# Side-chain edits to a nanobody against a bacterial PilT domain protein

The starting design was a nanobody (VHH) modelled against a bacterial PilT domain protein, with its CDR2 and CDR3 loops resting on a surface of helices and their adjoining loops. Nothing was measured at the bench: all structures and effects on binding were computed.

Target sequence: MRVLIDTHALIWFCEGNPSLSATARAAMEDAANERCVSHASAWEVAIKLSLGKLQIQGGYQMLFPGVLDANGFALLPPSVAHYQALIPLPRHHGDPFDRLIIAQAQVEGLTIVTCDTAFAAYGVPLLW

Starting nanobody: EVQLVESGGGLVQPGGSLTLSCAASGFTVSEYSMAWYRQAPGKKRELVAAILPRGVIYYMDSVKGRFTISRDNAKNSVYLQMNSLRAEDTAVYYCARVNMFRPDDPSWGQGTLVTVSS

Predicted complex (target, then binder):
Amino acid sequence: MRVLIDTHALIWFCEGNPSLSATARAAMEDAANERCVSHASAWEVAIKLSLGKLQIQGGYQMLFPGVLDANGFALLPPSVAHYQALIPLPRHHGDPFDRLIIAQAQVEGLTIVTCDTAFAAYGVPLLW
Amino acid sequence: EVQLVESGGGLVQPGGSLTLSCAASGFTVSEYSMAWYRQAPGKKRELVAAILPRGVIYYMDSVKGRFTISRDNAKNSVYLQMNSLRAEDTAVYYCARVNMFRPDDPSWGQGTLVTVSS
């Protein structure tokens, strides 16, 4: 299957946090899956580090691209098609990072790995 | 009591290989992030490689393709296989139990010296 991993799922996977569901962990561990992380998540992490709301012992580059490269996760950059898909999205929530992730999943045909039930309102496939 | 005991350091020529071992007691290595750090004289201690509880692995750029971190859950041990060693790899290597995403002080071993010289 082809999945787009949200920011919290990525961090919980890396730290072994039990908040990550067994289903999500199995999908992220399966090398037969195409496993993507959005540039939106990379940007969100950079902001959180800059604000002191997150710390990473090995620095930003440990996670982006280090952990992604070492474990076969692809970094998915935004495209104009993704931005075009974002414009008509209903405003079920206002988080611009989440809205871009949803748009990317719609355009690319990806299932989103997330525990955020607000994503269900957009009709994209979810996995948790 | 948490204890980490490193071994396997020594003197090696450039291009050579060493395997570092870290025997842990007082906790289960598979439940924590385990890391190898190194410190050369006059430099800051730097993260070399890490293995997280779910087997997620990190390497610093300068060691990618040359070093391999692994763990043996039955022996409660972590290893660092070092190949194609260079003079710049000369350092004291430390095994650590770490939290990669929170500002905790790691639990450190005493270190093992690796010297790469011609």
């Amino acid at each position: 299957m082809r999945v787009l991993i949200d920011t919290h799922a990525l961090i919980w996977f890396c730290e072994g946090n039990p908040s990550l569901s067994a289903t999500a962990r199995a999908a992220m561990e399966d090398a037969a899956n195409e496993r993507c992380v959005s540039h939106a998540s990379a940007w969100e992490v950079a902001i959180k580090l800059s604000l002191g709301k997150l710390q990473i012992q090995g620095g930003y580059q440990m996670l982006f691209p280090g952990v992604l490269d070492a474990n076969g996760f692809a970094l998915l950059p935004p495209s104009v098609a993704h931005y075009q898909a974002l414009i008509p999205l209903p405003r079920h929530h206002g988080d611009p990072f989440d809205r871009l992730i949803i748009a990317q999943a719609q355009v690319e045909g990806l299932t989103i790995v997330t525990c955020d039930t607000a994503f269900a309102a957009y009709g994209v496939p979810l996995l948790w | 009591e948490v204890q980490l005991v490193e071994s396997g350091g020594g003197l090696v020529q450039p291009g050579g290989s060493l395997t570092l071992s870290c025997a842990a007691s007082g906790f289960t290595v598979s439940e924590y992030s385990m890391a190898w750090y190194r410190q050369a004289p006059g430099k800051k201690r730097e993260l070399v490689a890490a293995i997280l509880p779910r087997g997620v692995i990190y390497y610093m750029d300068s060691v990618k393709g040359r070093f391999t971190i692994s763990r043996d859950n039955a022996k409660n041990s972590v290893y660092l296989q070092m190949n194609s060693l260079r003079a710049e790899d000369t350092a004291v290597y430390y095994c650590a139990r770490v939290n990669m995403f929170r500002p905790d002080d790691p639990s450190w071993g005493q270190g093992t010296l690796v010297t790469v010289s011609s």

Residues are numbered sequentially along each chain, not by an antibody scheme. In CDR2, L52 lay against target C14, P53 against target E15 and G16, V56 against target F13 and V67, and Y58 against target M62. Binder R54 rested on target R25, bringing like charges close together. In CDR3, N99 and M100 made backbone hydrogen bonds to target Q57, and P103 leaned on target Q55. Binder F101 sat in a largely hydrophobic pocket formed by target I11, C14, E15, I56, M62 and L63.

Each design was made from the best one so far, called the parent, and compared with it.

1. Applied to the starting nanobody, F101→W was predicted to be detrimental to binding. The phenylalanine had fitted among target I11, C14, I56 and their neighbours, whereas the tryptophan design could not be placed reliably on the target. The indole may have been too large for the pocket, though there were no dependable new contacts to confirm it. F101 stayed.

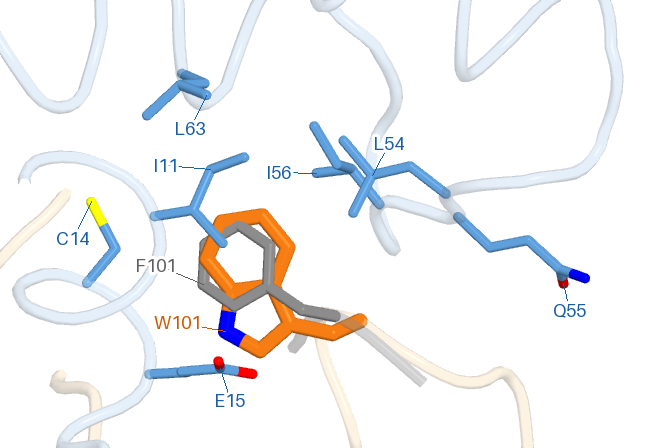
F101→W with the old side chain in gray, the new one in orange, and target residues including I11, C14, I56 and L63 in blue. Dashes in these pictures mark polar contacts in a single prediction; a bond that most other predictions lack is treated as absent in the text.

2. In the L52→M design, predicted binding was far stronger than in the parent. Both side chains lay against target C14, so the contacts alone did not explain the gain. Methionine is unbranched and more flexible than leucine, and it may have settled more comfortably against that helix. This design became the parent.

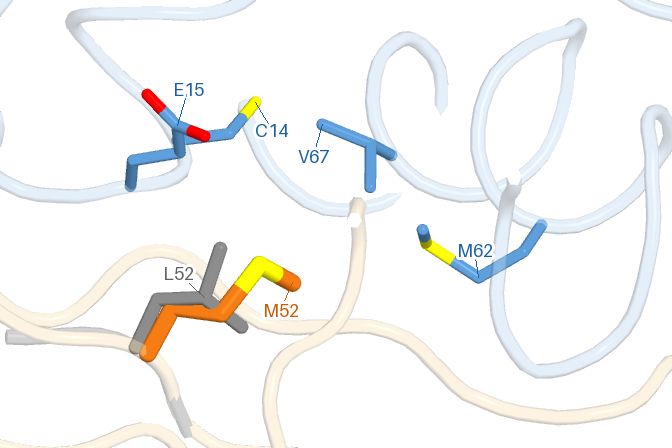
L52→M beside target C14, E15, M62 and V67.

3. The computed consequence of I57→E was greatly weakened binding. In the parent, the backbone of this CDR2 residue formed a hydrogen bond with target N71. Glutamate kept no lasting contact, and neighbouring binder V56 came away from target C14, although binder Y37 gained a hydrogen bond to target Q57. Since the lost bond belonged to the main chain, the charged side chain probably acted by unsettling this stretch of CDR2. The edit was dropped.

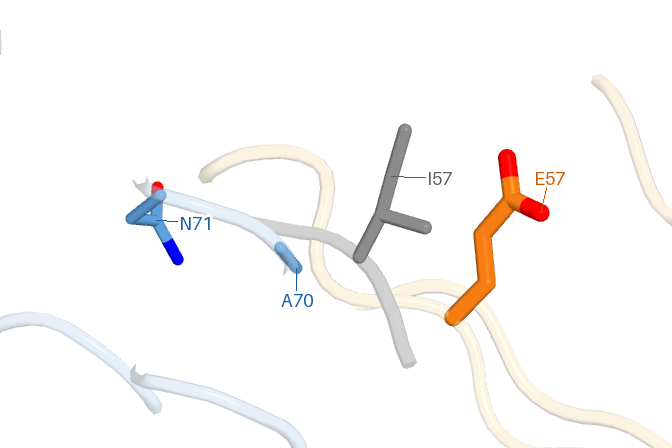
I57→E with target A70 and N71.

4. At the same position, I57→L was predicted to benefit binding. Leucine kept the backbone hydrogen bond to target N71 and added no new partner, leaving the gain without an obvious structural cause. Taken with the glutamate result, it suggested that a hydrophobic residue helped hold the backbone in place, perhaps more easily without isoleucine's branch next to the main chain. L57 was carried forward alongside M52.

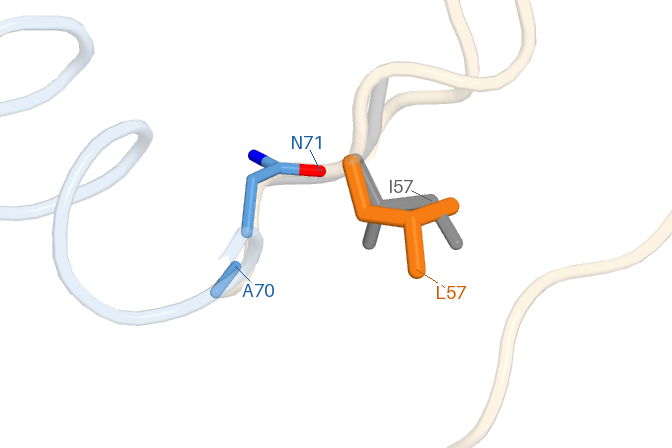
I57→L with target A70 and N71.

5. With V56→Y, the modelled association was far weaker than in the parent. Valine had touched target F13 and C14, and tyrosine reached target V67 and N71 as well. Elsewhere, binder Y37 and N99 gained hydrogen bonds to target Q57, and binder M52 met target M62. However, binder L57 lost its bond to target N71, binder Y58 left target G66, and the salt bridge from framework K64 to target D69 broke. The large ring seemed to have levered the nanobody off that helix, and V56 was retained.

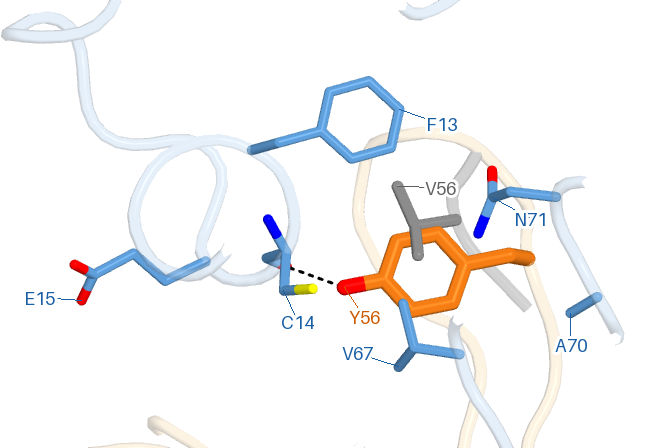
V56→Y among target F13, C14, V67 and N71.

6. The expected result of P53→V was essentially preserved binding. Proline had rested on target E15 and G16, where a helix gives way to a loop, and valine only grazed them. Binder M52 picked up target M62 and binder V98 picked up target Q57, which may have offset the looser fit. With no clear advantage to valine, the parent kept P53.

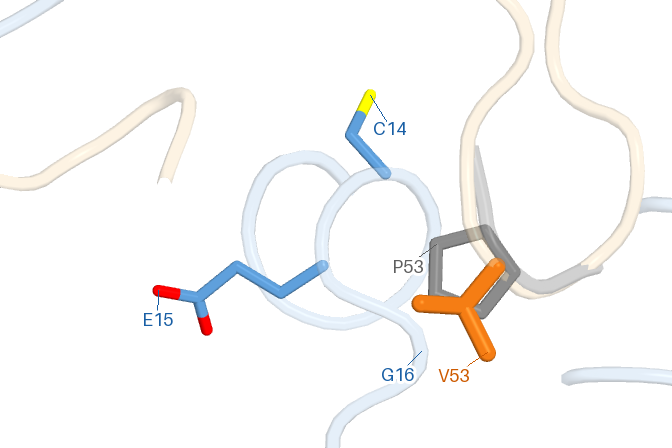
P53→V next to target C14, E15 and G16.

7. The edit F101→E was predicted to be severely detrimental to binding. The parent's ring contacted target I11, C14, E15, I56 and M62, but the glutamate design gave no trustworthy binding geometry. A carboxylate would be costly to strip of water in such a greasy pocket, and would also lie near the negative charge of target E15. That was a plausible reason for the loss, and the edit was discarded.

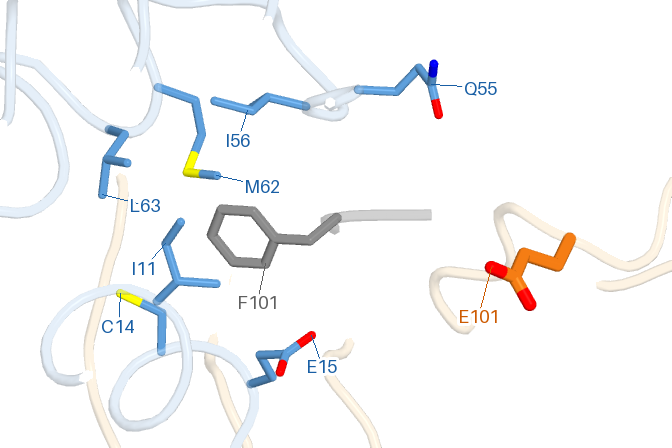
F101→E laid onto the parent's pose, with target residues including I11, C14, E15, I56 and M62.

8. In the R54→L design, the computed hold on the target was stronger than in the parent. Arginine had formed a salt bridge with target E29, but at the price of lying against the positively charged target R25. Leucine gave up the bridge, stayed in contact with R25 and also covered target F13 and G16, while binder V56 gained target V67. Relief from repulsion and the added nonpolar contact apparently outweighed the lost ion pair. L54 joined M52 and L57 in the parent.

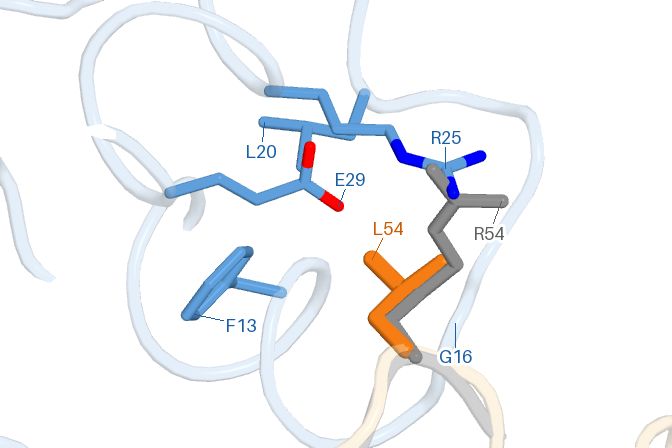
R54→L with target F13, G16, L20, R25 and E29.

9. The predicted consequence of M52→W was much weaker binding. Where methionine had touched target C14, tryptophan also hydrogen-bonded to that residue's backbone and spread onto target M62 and V67. Binder L47 reached target M62, binder N99 bonded to target Q57, and binder R102 formed a salt bridge with target E15. Against this, binder P53 lost target G16 and binder V56 lost target V67. Those losses hardly accounted for so large a drop, though the bulky indole may have forced a strained fit. M52 remained.

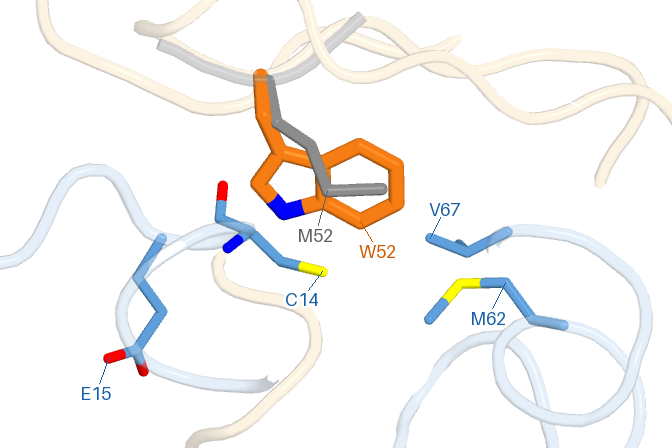
M52→W beside target C14, E15, M62 and V67.

10. Introduced into this parent, F101→Y was expected to harm binding greatly. Tyrosine still lay against target C14, E15, I56 and M62 but no longer reached target I11, while binder M52 gained contact with target M62. The only chemical addition was a hydroxyl, which probably found neither room nor a partner in the pocket. Together with tryptophan and glutamate, it pointed to a site intolerant of extra size or polarity. Phenylalanine was kept.

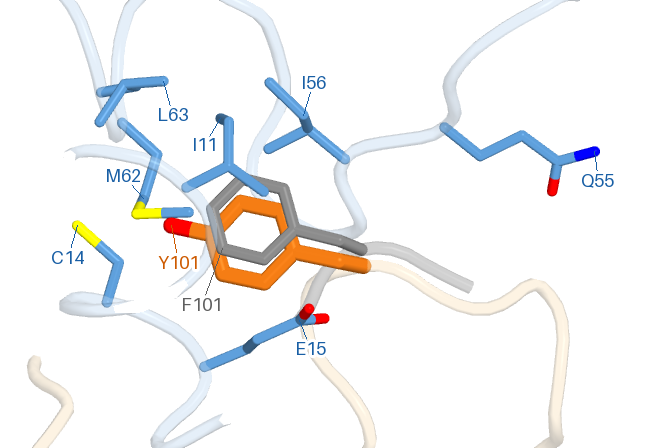
F101→Y among target I11, C14, E15, I56 and M62.

11. In the P103→L design, modelled binding was about as strong as in the parent. Proline had simply leaned on target Q55. Leucine did the same, added a backbone hydrogen bond to it and touched target Q57. Replacing proline frees a backbone amide but also loosens a loop, so the new contacts may have been paid for in CDR3 flexibility. The edit was not carried forward.

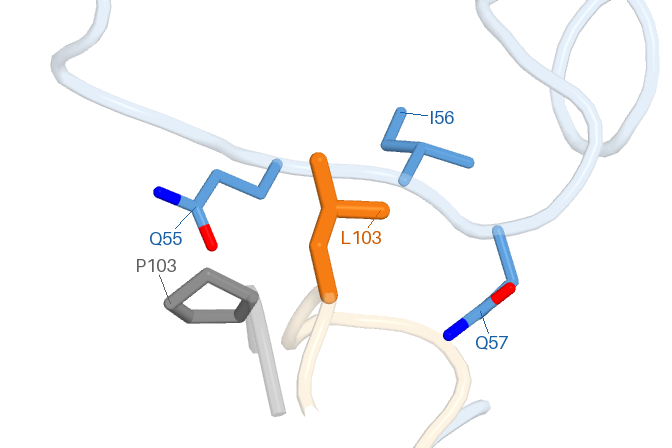
P103→L alongside target Q55, I56 and Q57.

12. The computed effect of V56→I was weakened binding. Valine had nestled against target F13, C14 and V67, whereas isoleucine kept F13, lost the other two and touched target N71. Even one extra carbon appeared to shift the side chain out of its niche, consistent with the larger penalty for tyrosine. The parent was unchanged.

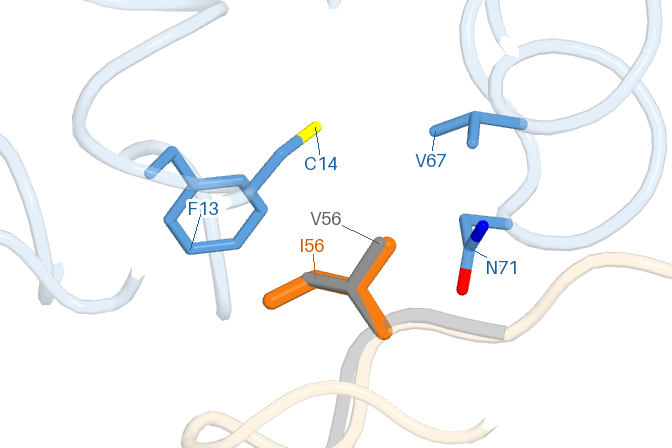
V56→I with target F13, C14, V67 and N71.

13. For this nanobody, P53→T was predicted to be roughly neutral. Like valine earlier, threonine only brushed target E15 and G16, where proline had sat more closely. A polar and a nonpolar replacement of similar size were thus both tolerated, suggesting that close contact here contributed little. Proline stayed.

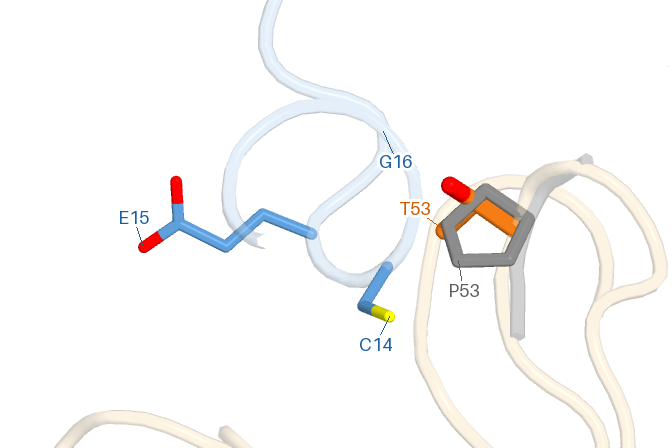
P53→T next to target C14, E15 and G16.

14. With M52→T, predicted affinity fell far below the parent's. Threonine still touched target C14, but binder P53 lost target E15 and binder Y58 lost target G66. A short, polar, branched residue probably filled the space too poorly to support the surrounding CDR2 contacts. Leucine, tryptophan and threonine had each reached C14 and each fared much worse than methionine, so shape seemed to matter more than the contact itself. M52 was retained.

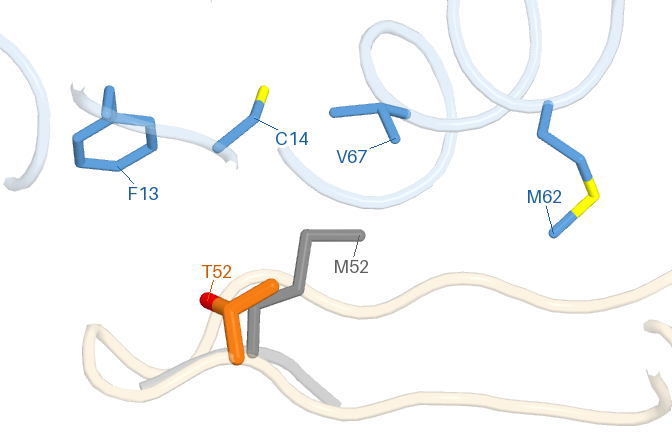
M52→T beside target F13, C14, M62 and V67.

15. The modelled outcome of Y59→L was largely unchanged binding. This CDR2 tyrosine had only skimmed target A70, and leucine made no persistent contact with the target. The position lay at the rim of the interface, where there was presumably little to lose. The parent kept Y59.

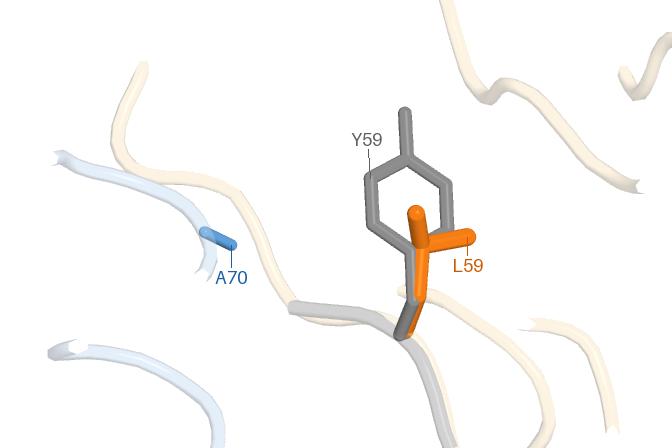
Y59→L near target A70.

16. In CDR3, D104→S was predicted to be about neutral for binding. Aspartate had made a backbone hydrogen bond to target Q57, while serine had only a glancing contact with it. Binder M100 and R102 also bonded to Q57 through their backbones, which may have made this bond dispensable. The edit was not adopted.

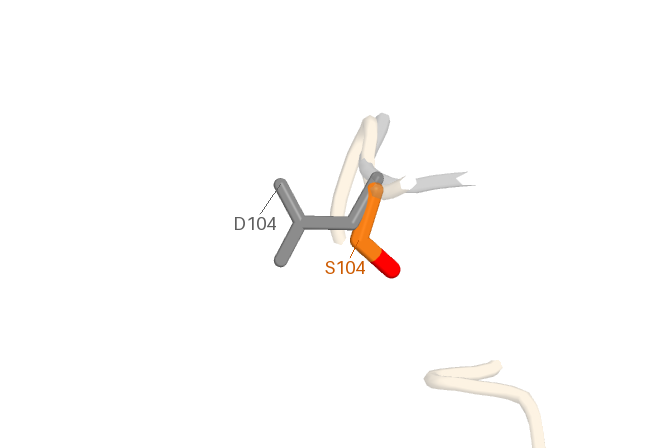
D104→S, with no target residue close enough to be drawn.

The best design overall was design 8, which carried L52→M + R54→L + I57→L, all in CDR2. It was predicted to bind far better than the starting nanobody, and its interface was modelled with confidence.

Final nanobody: EVQLVESGGGLVQPGGSLTLSCAASGFTVSEYSMAWYRQAPGKKRELVAAIMPLGVLYYMDSVKGRFTISRDNAKNSVYLQMNSLRAEDTAVYYCARVNMFRPDDPSWGQGTLVTVSS

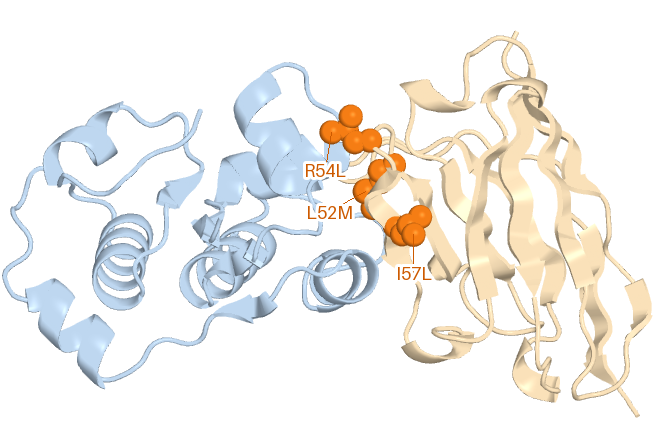
The whole final complex, with the target in pale blue, the nanobody in pale orange, and the side chains that differ from the start as orange spheres.

Against this target, the predictions favored closely sized hydrophobic side chains around target F13, C14 and M62. Binder position 101 needed phenylalanine in the pocket by target I11 and I56. Position 52 did best with flexible methionine against target C14, and position 56 with small valine among target F13, C14 and V67. At binder position 54, neutral leucine was preferred to a positive charge beside target R25. At 57, leucine was the best residue tried, and it kept the backbone bond to target N71.

Around that core, the favored design held target Q57 through CDR3 backbone hydrogen bonds, and met target G66 and D69 with binder Y58 and K64. Binder positions 53, 59, 103 and 104 tolerated the replacements tried, without clear gain. The predictions argued against extra bulk at binder positions 52, 56 and 101, a short polar residue at 52, a hydroxyl at 101, and negative charge at 57 or 101. Large aromatics at 52 and 56 touched more of the target yet were predicted to bind far worse, so a longer list of contacts was a poor guide to a better fit.